Scientist: The binder covers a patch of strands and loops on a bacterial DUF4926 domain-containing protein, where aromatic side chains lie among acidic ones.

The target sequence is MMKFELFARVALREDLPQYKLCRGDVATIVEHHPVKNGEDGYSLEVFNAVGETLAVITVAESQIESLMNNEVLHVRVLESA

The starting minibinder, 77 residues long, is SRIIEELKEIAEEIAEALKNPDDKERQKRVRDKLIRFAEENKDHPYFTQFLMIVEAPSLEVIHRLLKRLIRRLEREQ

In silico complex, binder last:
Amino acid sequence: MMKFELFARVALREDLPQYKLCRGDVATIVEHHPVKNGEDGYSLEVFNAVGETLAVITVAESQIESLMNNEVLHVRVLESA
Amino acid sequence: SRIIEELKEIAEEIAEALKNPDDKERQKRVRDKLIRFAEENKDHPYFTQFLMIVEAPSLEVIHRLLKRLIRRLEREQ
């Protein structure tokens, strides 16, 4: 059973330093990975502000949350390489 | 399938429109074509996904997600 729709936008619930991403960063569901004994996984595509792909990552269902009607999106400037 | 072939045609048209970013009329026409496709296929199991793709923030994101949807449909046939 899929909690988040394919291509829905979600926010990260926590920092993911291995991906250089932060809590509150927005990403798009691009794949659902059902798990029989455990928490489902999702593949996310992270786009920058102009629509270019920064990363495709895989997270657990508990690491993402729906965008809410009381939330306003903000920009975060990425650190320099 | 006819749905997959139509989506591939639309994806190709989007790719061509992206080559000339100043041609806003062309970009609008291809976005409108995808909207009409979604409206004509309300009974498809992926109708919600067609709408989510149409509503993406830019034509670049639309193109990327559309290609992912096409690959998914090809795997499922």

Colleague: Binder helices 3 and 4 lie across the target's Phe7 and Phe47, with arginines reaching its Glu31 and Glu45. All structures and binding effects here are computed, and would need experiments to confirm. Each step is compared with the best design so far, the parent sequence.

Scientist: True or false: relative to the parent sequence, Met52 to Asp would favor binding.

Colleague: False; it is predicted to disfavor binding strongly. Met52, in helix 3, rests against the target's Glu5, Phe7 and Ala8. Aspartate keeps only the Phe7 packing and brings a negative charge near Glu5, which may be unfavorable.

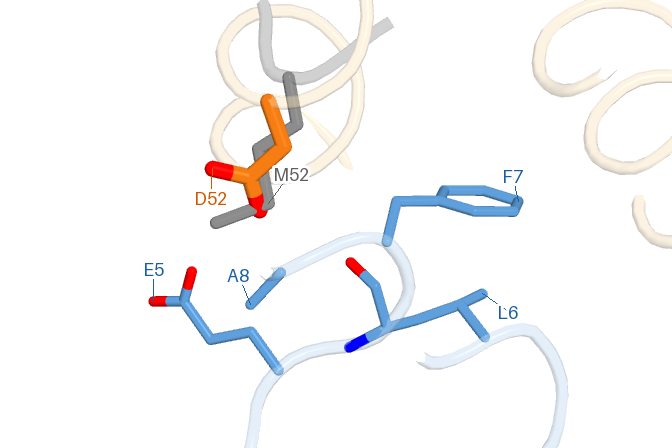
Met52 to Asp is shown with the old side chain gray, the new one orange, and target Glu5, Leu6, Phe7 and Ala8 blue. In every panel, a dashed line is a polar contact in that particular model; some don't hold up in repeat predictions, and the text doesn't count them.

Scientist: Is binding diminished in the variant combining Met52 to Asp with Arg64 to Lys?

Colleague: No, predicted binding is about the same. Asp52 touches target Glu5 and Phe7, still with like charges close. In helix 4, Lys64 trades arginine's salt bridge to target Glu45 and contact with Phe47 for a hydrogen bond to the Gly51 backbone. Binder Gln49 loses its hydrogen bonds. These contacts don't explain why aspartate is tolerated here, and the parent sequence stays.

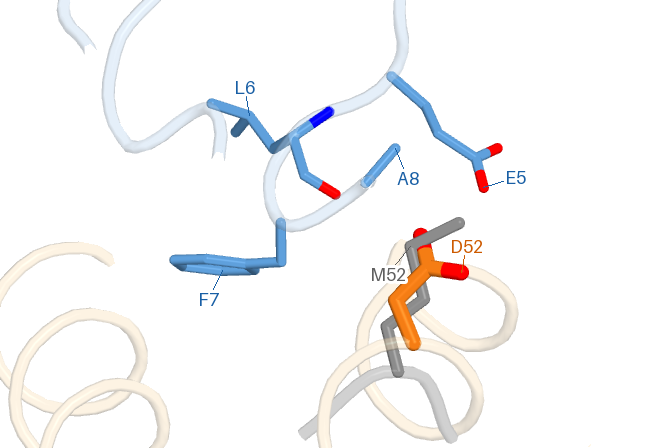
Met52 to Asp appears beside target Glu5, Leu6, Phe7 and Ala8.

Scientist: Does binding survive Glu60 to Met with Arg64 to Ile intact?

Colleague: No, it weakens sharply in the prediction, and the variant cannot be placed reliably. Glu60, in helix 4, only grazes target Val50 and Gly51, whereas Arg64 pairs with Glu45. Losing that salt bridge may matter, but the replacements aren't separated.

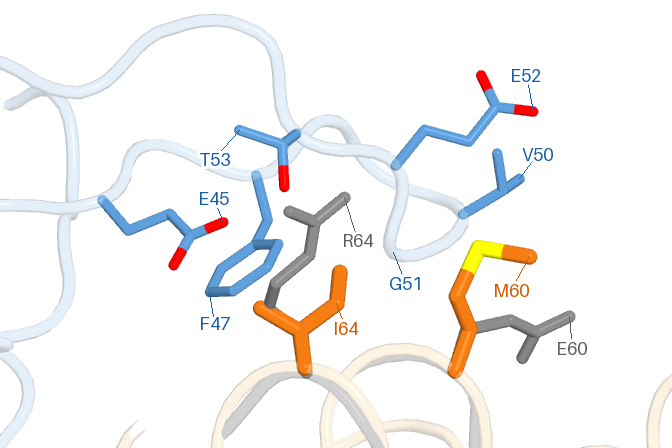
Arg64 to Ile and Glu60 to Met are overlaid on the parent's pose near target Glu45, Phe47, Val50 and Gly51.

Scientist: Tell me what Arg64 to Glu with Leu69 to Pro does to affinity.

Colleague: It lowers predicted affinity greatly, leaving no dependable binding arrangement. Glutamate would face the target's like-charged Glu45, and proline could distort helix 4 where Leu69 touches target Phe7. Either could be responsible.

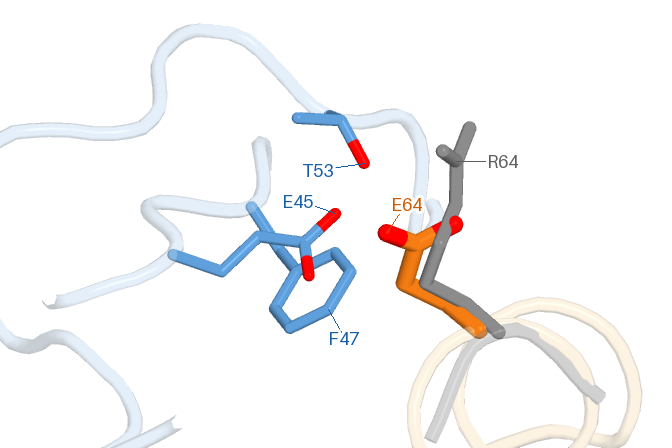
Arg64 to Glu is overlaid on the parent's pose near target Glu45, Phe47 and Thr53.

Scientist: What happens to binding if we go with Met52 to Asp and Arg68 to Tyr?

Colleague: Modelled binding gets much weaker. Tyr68, in helix 4, retains arginine's contacts with target Phe7 and Val30, but the Glu45 salt bridge becomes a hydrogen bond and packing. Asp52 again sits near target Glu5, and binder Leu65 loses target Phe47. No single cause is isolated.

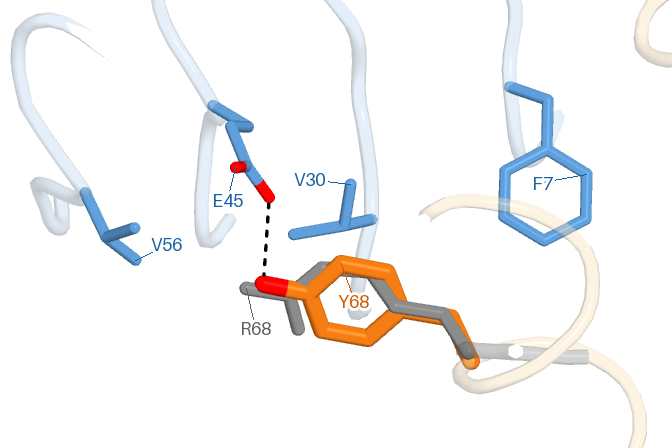
Arg68 to Tyr appears beside target Phe7, Val30, Glu45 and Val56.

Scientist: Does the Gln49 to Asn variant enhance binding?

Colleague: No, predicted binding is essentially unaltered, so the parent sequence stays. Gln49, in helix 3, hydrogen-bonds to target Glu5 and the Leu6 backbone while leaning on Leu6 and Phe7. The shorter amide keeps both bonds without that packing, suggesting the packing is dispensable.

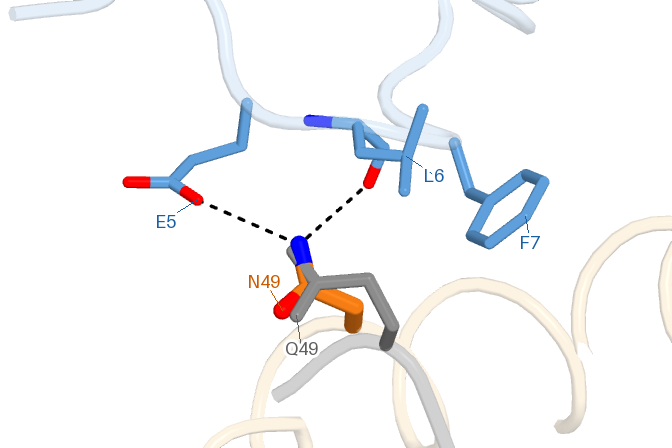
Gln49 to Asn appears beside target Glu5, Leu6 and Phe7.

Scientist: True or false: Gln49 to His would favor binding.

Colleague: False; it is expected to disfavor binding heavily, and the binder's placement becomes uncertain. Histidine can form hydrogen bonds, but its ring may not meet target Glu5 and Leu6 as an amide does.

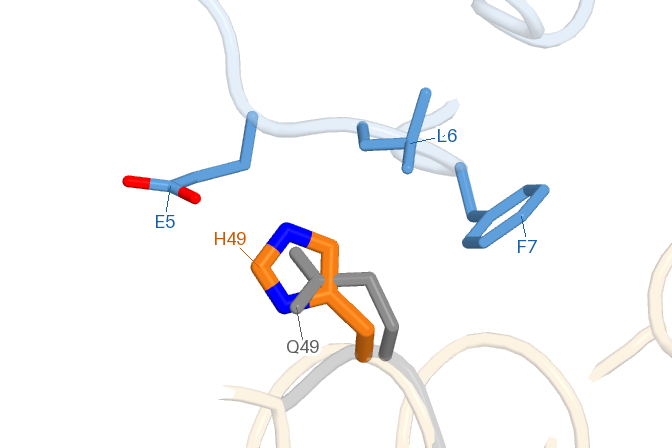
Gln49 to His appears beside target Glu5, Leu6 and Phe7.

Scientist: Is binding diminished with Gln49 to Tyr plus Arg64 to Thr?

Colleague: Yes, greatly diminished in the prediction, with no trustworthy complex to inspect. A bulky ring replaces the amide, and threonine cannot form a salt bridge with target Glu45. Both might contribute.

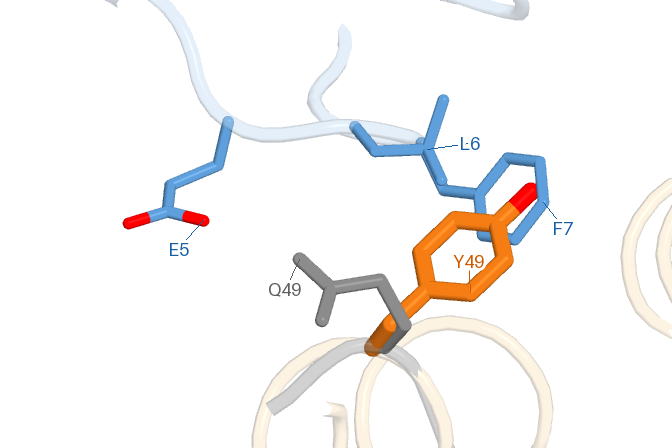
Gln49 to Tyr is overlaid on the parent's pose near target Glu5, Leu6 and Phe7.

Scientist: Does binding survive Leu65 to Lys intact?

Colleague: No, computed binding weakens severely, and no clear docking emerges. Leu65, in helix 4, nestles against target Phe7, Thr28 and Phe47. Burying a charge in that largely nonpolar patch is probably costly.

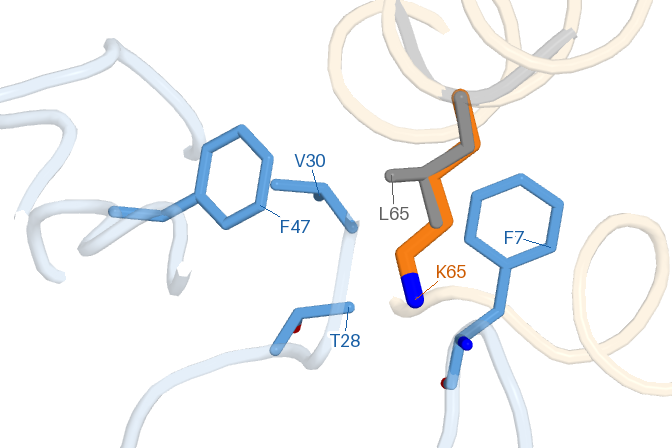
Leu65 to Lys is overlaid on the parent's pose near target Phe7, Thr28, Val30 and Phe47.

Scientist: Tell me what Gln49 to Ile does to affinity.

Colleague: It lowers predicted affinity a great deal. Isoleucine still touches target Leu6 and Phe7 but loses both hydrogen bonds. Elsewhere, binder Thr48 gains contact with target Glu5, and binder Leu65 loses Phe47. Alongside asparagine, this suggests the polar contacts matter more than packing here, although the Asp52 and Lys64 variant manages without them.

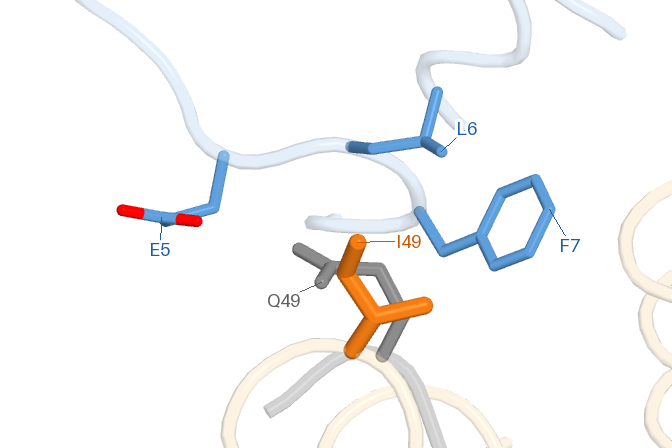
Gln49 to Ile appears beside target Glu5, Leu6 and Phe7.

Scientist: What happens to binding with Glu60 to Met and Val61 to Ile?

Colleague: It is predicted to improve, and this becomes the parent sequence. Met60 lies against target Gly51 and Glu52, where glutamate hardly engages. Ile61, next along helix 4, keeps valine's contacts with target Phe47 and Gly51, though binder Leu65 loses Phe47. Removing a negative charge near Glu52 or adding nonpolar bulk could help; neither replacement earns sole credit.

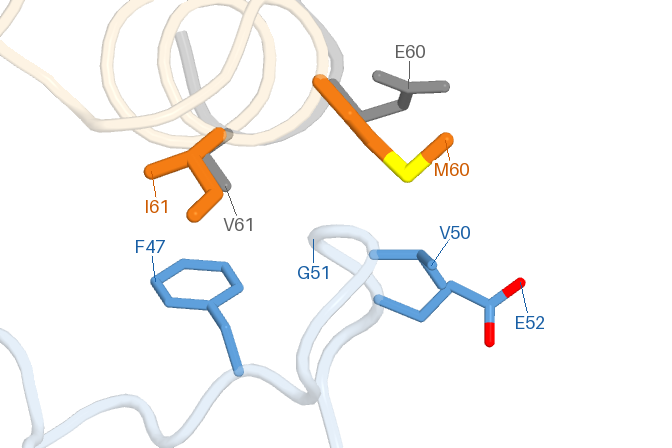
Val61 to Ile and Glu60 to Met appear beside target Phe47, Val50, Gly51 and Glu52.

Scientist: Does the Ser58 to Asn variant enhance binding?

Colleague: No, it reduces predicted binding drastically, and the arrangement becomes unreliable. Ser58 sits in a binder loop and merely brushes target Gly51, so its contacts don't explain the loss.

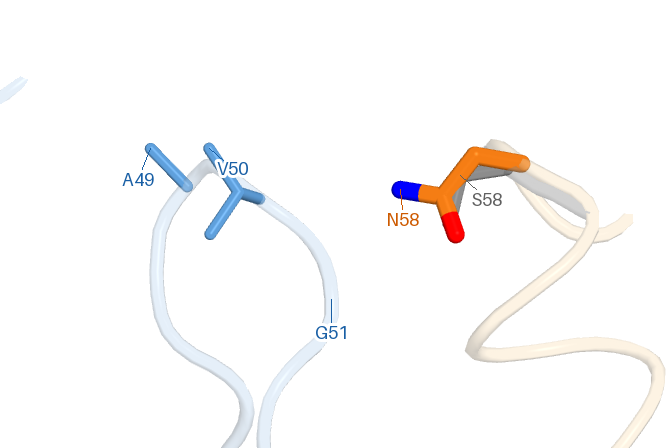
Ser58 to Asn is overlaid on the parent's pose near target Ala49, Val50 and Gly51.

Scientist: True or false: Pro57 to Trp would favor binding.

Colleague: False; modelled binding is roughly unaffected. This loop proline scarcely reaches target Arg9. Tryptophan contacts the target's Arg9 and Phe47 and hydrogen-bonds to its Ala49 backbone, while binder Ser58 bonds to the target's Val50 backbone. The extra contacts bring no evident gain, so proline stays.

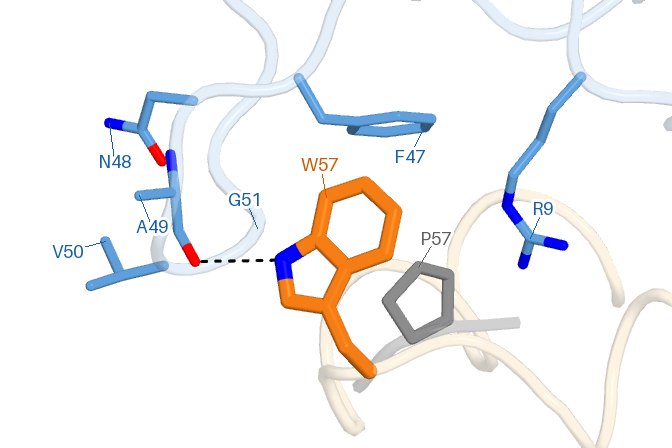
Pro57 to Trp appears beside target Arg9, Phe47, Ala49 and Val50.

Scientist: Is binding diminished in the Met60 to Lys variant?

Colleague: No; predicted binding is enhanced, and Lys60 joins the parent sequence. It keeps the contact with target Gly51 and turns methionine's packing against Glu52 into a salt bridge. Charge pairing is the likely benefit.

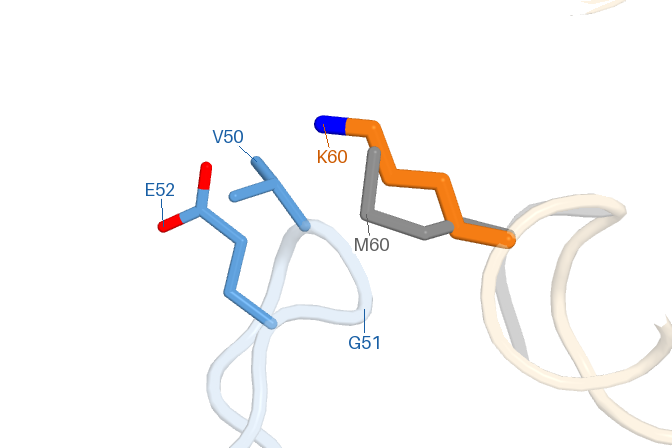
Met60 to Lys appears beside target Val50, Gly51 and Glu52.

Scientist: Does binding survive Thr48 to Tyr with Gln49 to Tyr intact?

Colleague: No, it is computed to weaken greatly, with no convincing placement. Thr48, in helix 3, only skims target Glu5. Two large rings may crowd this edge while displacing the amide's hydrogen bonds, but their separate effects are unknown.

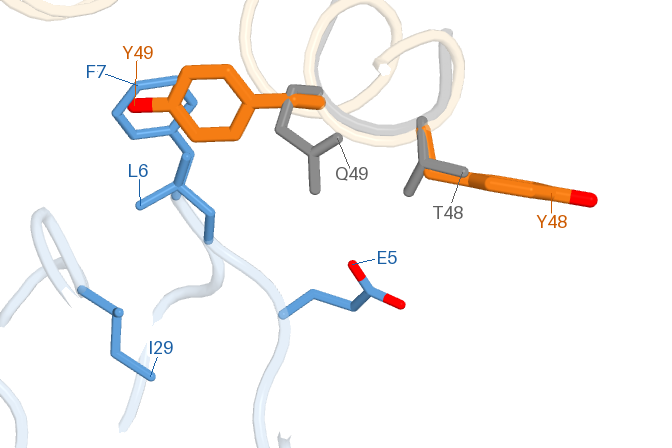
Gln49 to Tyr and Thr48 to Tyr are overlaid on the parent's pose near target Glu5, Leu6, Phe7 and Ile29.

Scientist: Tell me what Met52 to Asp does to affinity in this parent sequence.

Colleague: It lowers predicted affinity steeply, leaving the binding geometry unresolved. Losing methionine's fit against target Glu5, Phe7 and Ala8 may contribute, though the tolerated pairing with Lys64 suggests the cost depends on context.

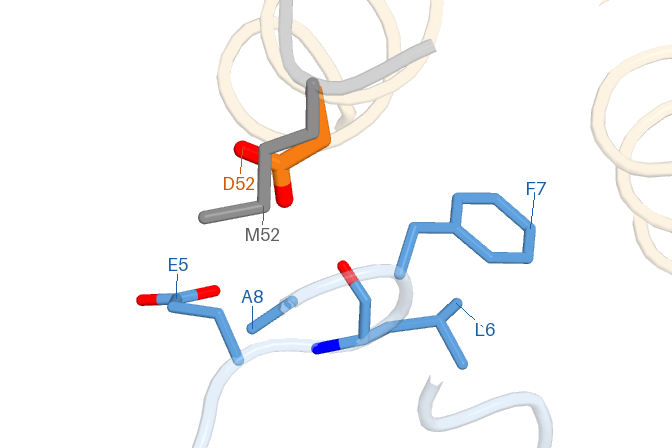
Met52 to Asp is overlaid on the parent's pose near target Glu5, Leu6, Phe7 and Ala8.

Scientist: Which design comes out best overall?

Colleague: The one carrying Glu60 to Lys and Val61 to Ile. It is predicted to bind far better than the start, with a confidently modelled interface.

Its sequence is SRIIEELKEIAEEIAEALKNPDDKERQKRVRDKLIRFAEENKDHPYFTQFLMIVEAPSLKIIHRLLKRLIRRLEREQ

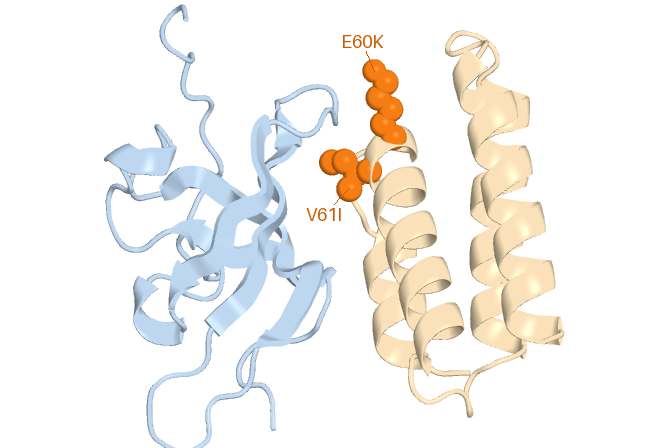
The whole final complex shows the target pale blue and the binder pale orange, with Glu60 to Lys and Val61 to Ile as orange spheres.

Scientist: So what does this target want from a binder?

Colleague: The predictions favor a nonpolar center bordered by positive charges. Binder Met52, Ile53, Leu65 and Leu69 cover target Phe7, and Ile61 meets target Phe47. Around them, binder Lys60 pairs with target Glu52, Arg64 and Arg68 with target Glu45, and Arg72 and Arg75 with target Glu31. Position 49 does best with an amide, glutamine or asparagine, bonding to target Glu5 and the Leu6 backbone.

In the binder, the predictions argue against lysine at 65, histidine or isoleucine at 49, asparagine at 58 and, in most backgrounds, aspartate at 52. Tyrosine at 49, proline at 69 and loss of the positive charge at 64 or 68 are also suspect, though each appears only alongside another replacement.